# Redesigning a nanobody against a plant MI domain

The target was the MI domain of MA3 domain-containing translation regulatory factor 3 from Arabidopsis thaliana.

Target sequence: EVKKKIADILNEYVETGETYEACRCVRELGVSFFHHEVVKRALVTALENHAAEAPVLKLLNEAASENLISSSQMVKGFSRLRESLDDLALDIPSARTKFGLIVPKAVSGGWLDASFGYPSGE

Starting nanobody, numbered sequentially along the chain: QLQLVESGGGLVQAGGSMRLSCAASGSIIKDMMGWHRQAPGKQRELVAAIAGDIQEYDDSVKGRFTISRDNTKNTVYLQMNSLKVEDTAVYYCARFRVTPDTFYIYWGQGTQVTVSS

Predicted structure:
């Protein structure tokens, strides 16, 4: 049920480009512990549809800047997507490539923790 | 263990062309490879990446830069055309390891590109 609402919010957002309205809808879901699913689903949308990449990154950046989606939920969403990449690549041949490009953009934009893409072993 | 050595940087006039090379010490055929750049006082930014035959570019360089690779030489190239002064930066080769359990970026040492007017 919540997953369907998330999909509806993201589909509407891709159609309209209304970033603040999408953030409002996510906030009204009232399920901050599940925001990683918003992150994961948004990223899958960007992987499936190149035209949606820039809007999706804008949405996630705005959600972070409003303190709507926490850093830990951002990391969790990216991690869940990463775990699915082999399966996604069956239907989206460029999935791994696009994911690898998006991660540095998210870190550079300040909304994904730098530790996600870099091993801490010394 | 994998080492990445960039070469081909230097000084070039605006409007000119330059080709960067990144030699890897081992096979890159299964890897995603890319180029990033960092100008003084700016954030490091992605320029281009290649995995298999799939290439992706930052919007600021589309149409001017081309990434390619030669798997038999374990080398990745960045052809830069129509260079602008704002392309001045240290360019880094990167190897991305993406598995269900991990995401790592391994960087080269960087090569300076300076575009003068």
């Amino acid at each position: 049920e919540v997953k369907k609402k998330i999909a509806d919010i993201l589909n509407e957002y891709v159609e309209t480009g209304e970033t603040y309205e999408a953030c409002r809808c996510v906030r009204e879901l009232g399920v901050s512990f599940f925001h990683h699913e918003v992150v994961k689903r948004a990223l899958v949308t960007a992987l499936e549809n190149h035209a949606a990449e820039a809007p999706v990154l804008k949405l996630l950046n705005e959600a972070a800047s409003e303190n709507l989606i926490s850093s830990s939920q951002m990391v969790k969403g990216f991690s869940r997507l990463r775990e699915s990449l082999d399966d996604l690549a069956l239907d989206i041949p460029s999935a791994r490539t696009k994911f690898g490009l998006i991660v540095p953009k998210a870190v550079s934009g300040g909304w994904l923790d730098a530790s996600f893409g870099y091993p801490s072993g010394e | 263990q994998l080492q990445l050595v960039e070469s081909g940087g230097g000084l070039v006039q605006a409007g000119g062309s330059m080709r960067l090379s990144c030699a890897a010490s081992g096979s890159i055929i299964k890897d995603m490879m890319g180029w990033h750049r960092q100008a003084p006082g700016k954030q490091r930014e992605l320029v281009a990446a290649i995995a298999g035959d799939i290439q992706e570019y930052d919007d600021s360089v589309k149409g001017r830069f081309t990434i390619s690779r030669d798997n038999t030489k374990n080398t990745v190239y960045l052809q830069m055309n129509s260079l602008k002064v704002e392309d001045t930066a240290v360019y880094y080769c990167a190897r991305f390891r993406v598995t269900p359990d991990t995401f790592y970026i391994y960087w080269g040492q960087g090569t300076q590109v300076t575009v003068s007017s």

All structures and binding changes described here were predicted by computation, and none was observed in an experiment.

## Design 1: E56->Y/P100->S

Adding E56->Y/P100->S to the binder was predicted to leave binding just as poor. The replacements removed a charge from CDR2 and a rigid proline from CDR3, two of the nanobody's recognition loops. Neither this design nor the starting nanobody could be placed reliably on the target. The starting sequence remained the template, the best design so far and the base for the next replacements.

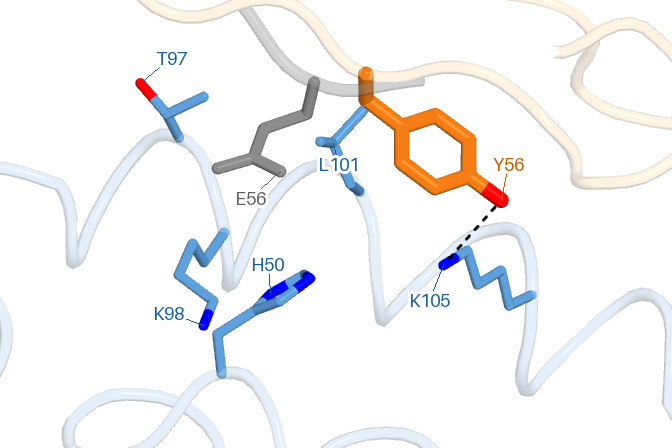
Binder E56->Y, with the old side chain in gray, the new one in orange, and target H50, T97, K98, L101 and K105 in blue. Dashes in these pictures mark polar contacts in a single prediction; a bond that most other predictions lack is treated as absent in the text.

## Design 2: I54->Y/P100->E

For I54->Y/P100->E, the computed verdict was an equally poor binder. An aromatic ring in CDR2 and a negative charge in CDR3 still gave no dependable binding orientation, leaving no contacts to interpret. Neither was kept.

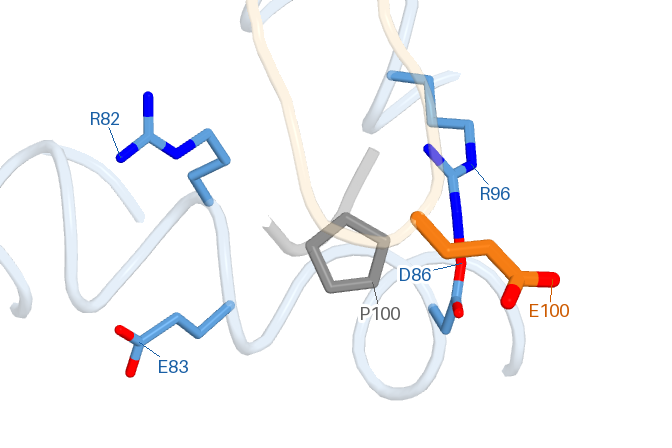
Binder P100->E with target R82, E83, D86 and R96.

## Design 3: T99->E

The complex bearing T99->E was predicted to be no better than the template's. Exchanging a small polar CDR3 side chain for a longer acidic one left the nanobody's placement unresolved, and the template stood.

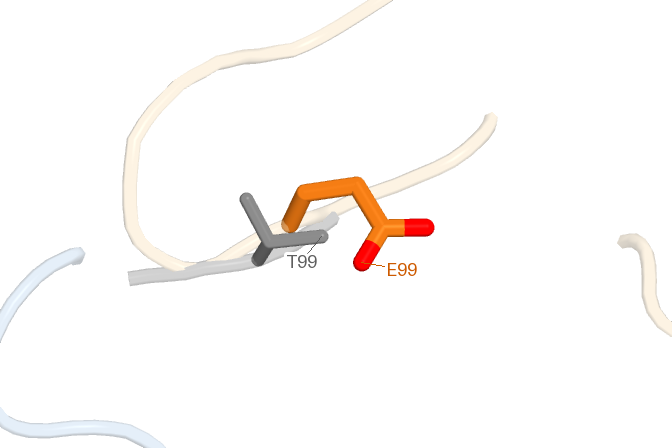
Binder T99->E, with no target residue near enough to be drawn.

## Design 4: F96->S

Following F96->S, modelled binding remained equally poor. Serine stripped the aromatic ring from this CDR3 position without producing a credible complex, and it was dropped.

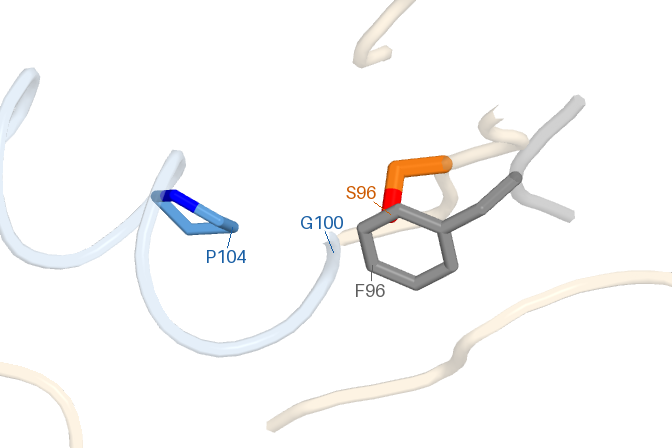
Binder F96->S with target G100 and P104.

## Design 5: F96->W

Under F96->W, the interface was expected to become stronger. The nanobody now took a defined position, with its W96 lying against target G100 and P104 and hydrogen bonding to the backbone of that glycine.

Having no side chain, glycine leaves a helix's backbone accessible. Tryptophan probably suited this spot because it offers both a broad flat ring and an NH donor, which phenylalanine lacks. This design became the template.

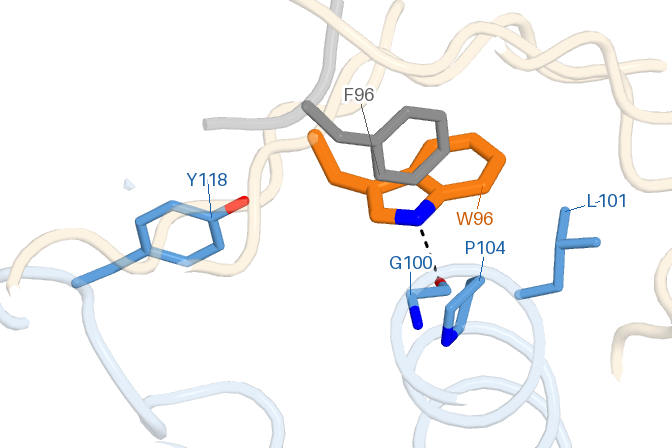
Binder F96->W with target G100, L101, P104 and Y118.

## Design 6: E56->L/P100->S/Y104->S

Adding E56->L/P100->S/Y104->S was predicted to weaken binding. In the template, binder E56 had touched target L101 and formed a salt bridge with K105, although it lay near the target's like-charged E53. Binder P100 had rested on target E83, L85 and D86, and binder Y104, in CDR3, on target Y118.

The new design could no longer be placed reliably. Losing the salt bridge or the aromatic contact may have mattered, but the three effects could not be separated. The template was retained.

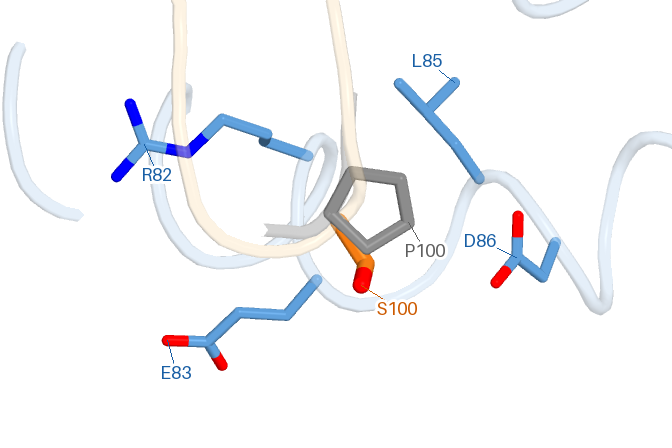
Binder P100->S with target R82, E83, L85 and D86.

## Design 7: I54->E/P100->S

For I54->E/P100->S, the predicted verdict was an impaired binder. Binder I54 had packed against target T97, whereas E54 only grazed target S94, T97 and L101. Binder S100 kept proline's backbone hydrogen bond to target R82 and added a bond to D86, but binder V98 and T99 lost contacts with R82.

Trading hydrophobic packing for a charge with no clear partner was a plausible cost. The template did not change.

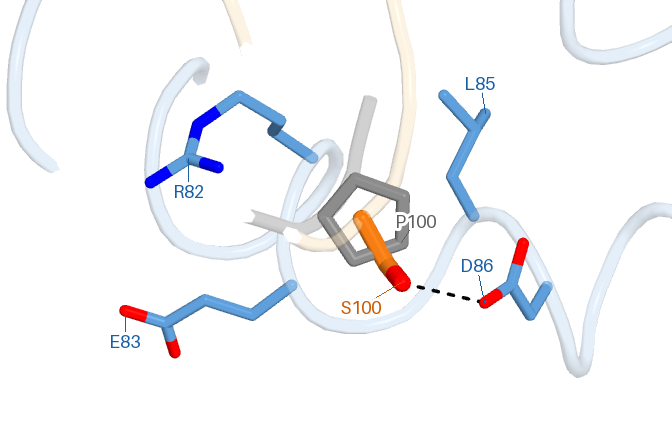
Binder P100->S beside target R82, E83, L85 and D86.

## Design 8: P100->S

The complex bearing P100->S alone was predicted to be about as tight as the template's. Serine preserved the backbone hydrogen bond to target R82 and exchanged proline's packing on target E83, L85 and D86 for a hydrogen bond to D86, apparently an even trade.

This pointed to I54->E, alone or in combination with serine, as the liability in design 7. The template kept its proline.

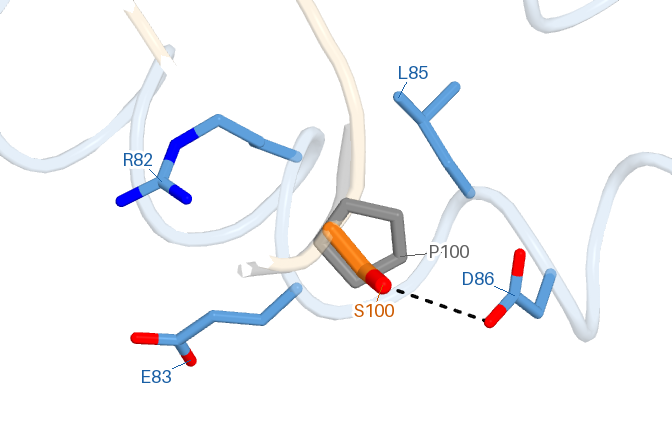
Binder P100->S and target residues R82, E83, L85 and D86.

## Design 9: I54->Q/W96->L/F103->L

Following I54->Q/W96->L/F103->L, computed binding was severely impaired, and no dependable arrangement remained. In the template, binder I54 had met target T97, W96 had covered target G100 and P104, and F103 in CDR3 had nestled among target R82, V103, F116 and G117.

Leucine is hydrophobic but supplies neither an aromatic face nor a side-chain hydrogen bond. Losing tryptophan was a likely cause, given design 5, though the other replacements could have contributed. All were discarded.

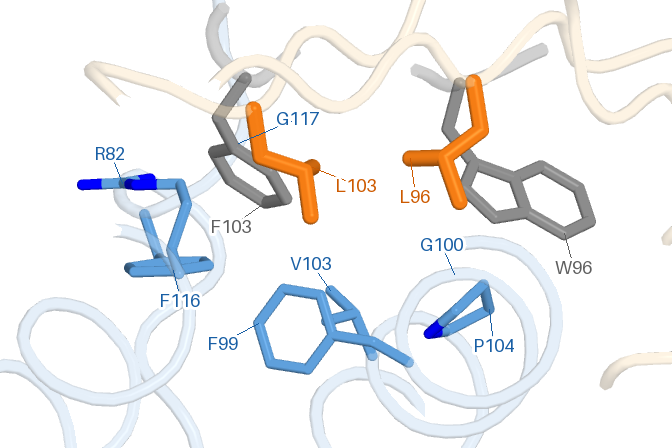
Binder F103->L/W96->L with target R82, G100, V103, P104, F116 and G117.

## Design 10: E56->Y/P100->S/I105->F

Under E56->Y/P100->S/I105->F, the interface was expected to strengthen. Binder Y56 gave up the salt bridge but packed against target L101 and K105, and it removed the negative charge near target E53. Binder S100 again bonded to target R82 and D86.

In CDR3, I105 had touched target P104 and made a backbone hydrogen bond to Y118. The larger F105 lost that bond but spread over target P104, V107 and A114. Since serine alone had been neutral, the new rings plausibly helped by covering nonpolar surface, though neither was tested alone. All three replacements entered the template.

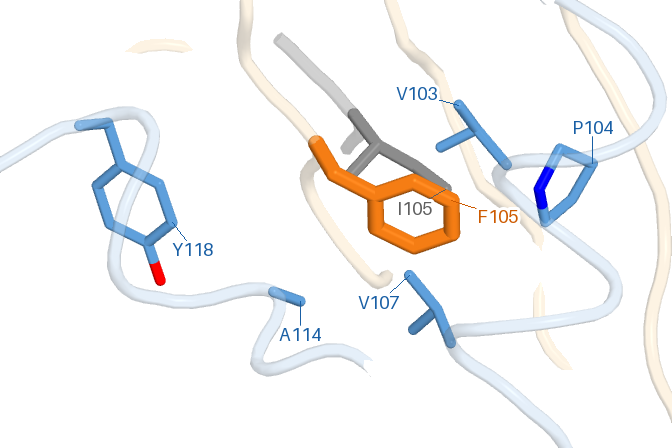
Binder I105->F with target V103, P104, V107, A114 and Y118.

## Design 11: S100->W/F103->I/Y106->M

Adding S100->W/F103->I/Y106->M to CDR3 was predicted to make binding much weaker. Binder W100 kept the backbone bond to target R82 but lost serine's bond to D86. Binder I103 still met target R82 and F116 and gained a backbone bond with Y118, but no longer reached V103. Binder M106 made no lasting contact where tyrosine had leaned on target Y118.

New contacts appeared at the target's C-terminal tail, including a potentially repulsive approach of binder D101 to target E122. The loop may have shifted away from the helices, as binder V98 also lost its packing there. The template stayed.

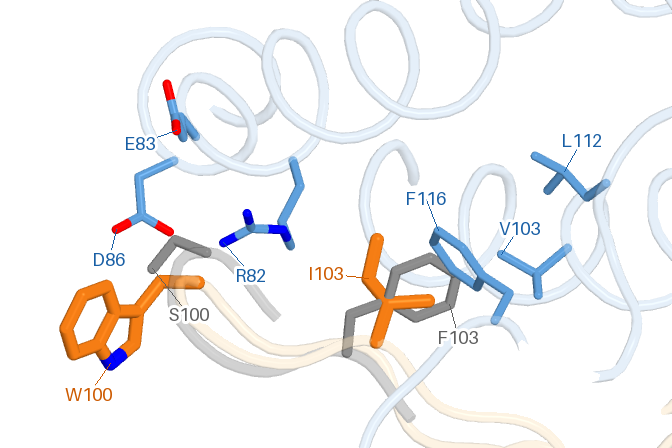
Binder F103->I/S100->W with target R82, E83, D86, V103, L112 and F116.

## Design 12: T99->S/Y104->R

For T99->S/Y104->R, the modelled verdict was a poorer binder. Binder T99 had only brushed target R82 and L85, and serine brushed R82 alone. Binder R104 made a backbone bond with target G117, which tyrosine had merely skimmed, and packed against target P119.

Elsewhere, gains came alongside losses, including the contact of binder Y56 with target L101. These mixed changes did not clearly explain the decline, and neither replacement was kept.

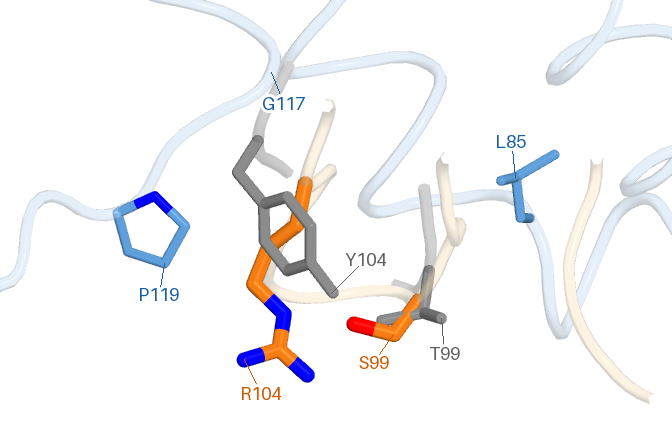
Binder Y104->R/T99->S with target L85, G117 and P119.

## Design 13: A51->K/W96->L

The complex bearing A51->K/W96->L was predicted to be far looser than the template's, and its geometry became uncertain. Binder A51, in CDR2, had made no consistent target contact, while W96 had bonded to the backbone of target G100 and packed against V103 and P104.

Leucine could not supply that bond, but a long, charged lysine at binder position 51 might also have been disruptive. The template was retained.

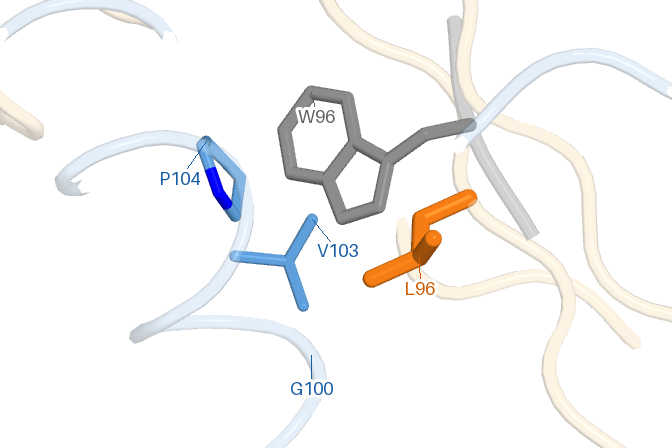
Binder W96->L with target G100, V103 and P104.

## Design 14: M32->L/I54->E

Following M32->L/I54->E, predicted binding improved greatly. In CDR1, M32 had touched target G100, and leucine reached both G100 and L101. Binder E54 only skimmed target T97, where isoleucine had packed. Binder L46 and T99 gained backbone hydrogen bonds to target S108 and R82, respectively, while S100 lost its bond to target D86.

Branched, less flexible leucine may have fitted the helix better. Glutamate had accompanied a decline in design 7, so either leucine outweighed it or its effect depended on the surrounding sequence. Both replacements joined the template.

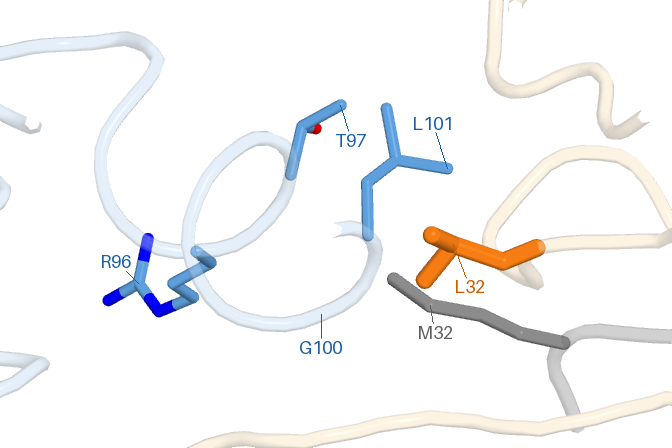
Binder M32->L with target R96, T97, G100 and L101.

## Design 15: L32->I/F105->Y

Under L32->I/F105->Y, the interface was expected to become slightly stronger. Binder I32 kept leucine's contact with target G100 but lost L101. In this template, binder F105 had lain against target Y118 and shared a backbone bond with P119. Tyrosine lacked that bond but packed against both target P104 and Y118.

Bridging those two rings may have helped, although the contacts offered no clear account of the small gain. Both replacements were carried forward.

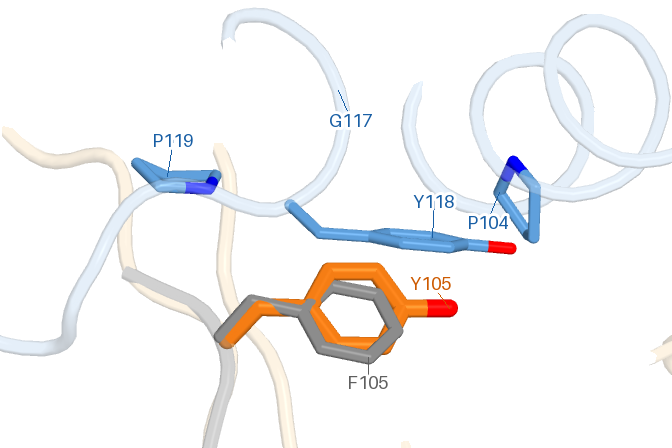
Binder F105->Y with target P104, G117, Y118 and P119.

## Design 16: A51->S

Adding A51->S was predicted to weaken binding sharply. Binder A51 had made only glancing contact with target T97, yet with serine the nanobody had no reliable placement. Direct contacts did not explain so large an effect; perhaps the hydroxyl disturbed the shape of CDR2. The result also cautioned against blaming design 13 on W96->L alone. Alanine was kept.

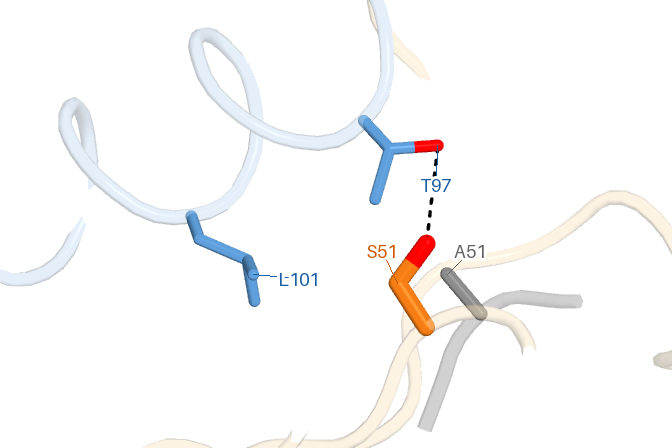
Binder A51->S with target T97 and L101.

## What the predictions favored

Design 15 was the best overall, predicted to bind far better than the starting nanobody. It carried M32->I/I54->E/E56->Y/F96->W/P100->S/I105->Y.

Final sequence: QLQLVESGGGLVQAGGSMRLSCAASGSIIKDIMGWHRQAPGKQRELVAAIAGDEQYYDDSVKGRFTISRDNTKNTVYLQMNSLKVEDTAVYYCARWRVTSDTFYYYWGQGTQVTVSS

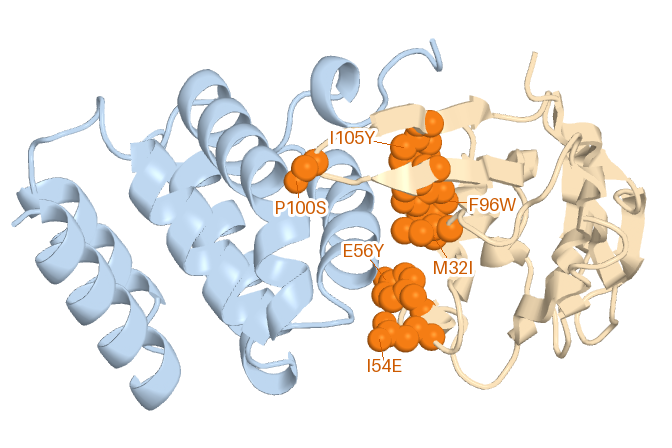
The whole final complex, with the target in pale blue, the binder in pale orange, and side chains that differ from the start as orange spheres.

Above all, the predictions favored tryptophan at binder position 96, covering target G100 and P104 and bonding to the exposed backbone. Around it, they favored a branched hydrophobic residue at 32 against target G100, tyrosine at 56 against target L101 and K105, and an aromatic ring at 105 near target P104 and Y118. Those three preferences came from combined replacements and were less certain.

Binder V98 and F103 packed around target R82, reaching F99 and F116 respectively, while framework L46 and W107 met target P104 and Y118. Binder position 100 accepted proline or serine, with serine ultimately hydrogen bonding to the target backbone at R82, E83, L85 and D86. Position 54 showed no consistent preference.

The changes to avoid were serine, and possibly anything larger than alanine, at binder position 51 and, judging from combined replacements, aliphatic residues at 96 or 103, a bulky ring at 100, and loss of tyrosine at 104 or 106.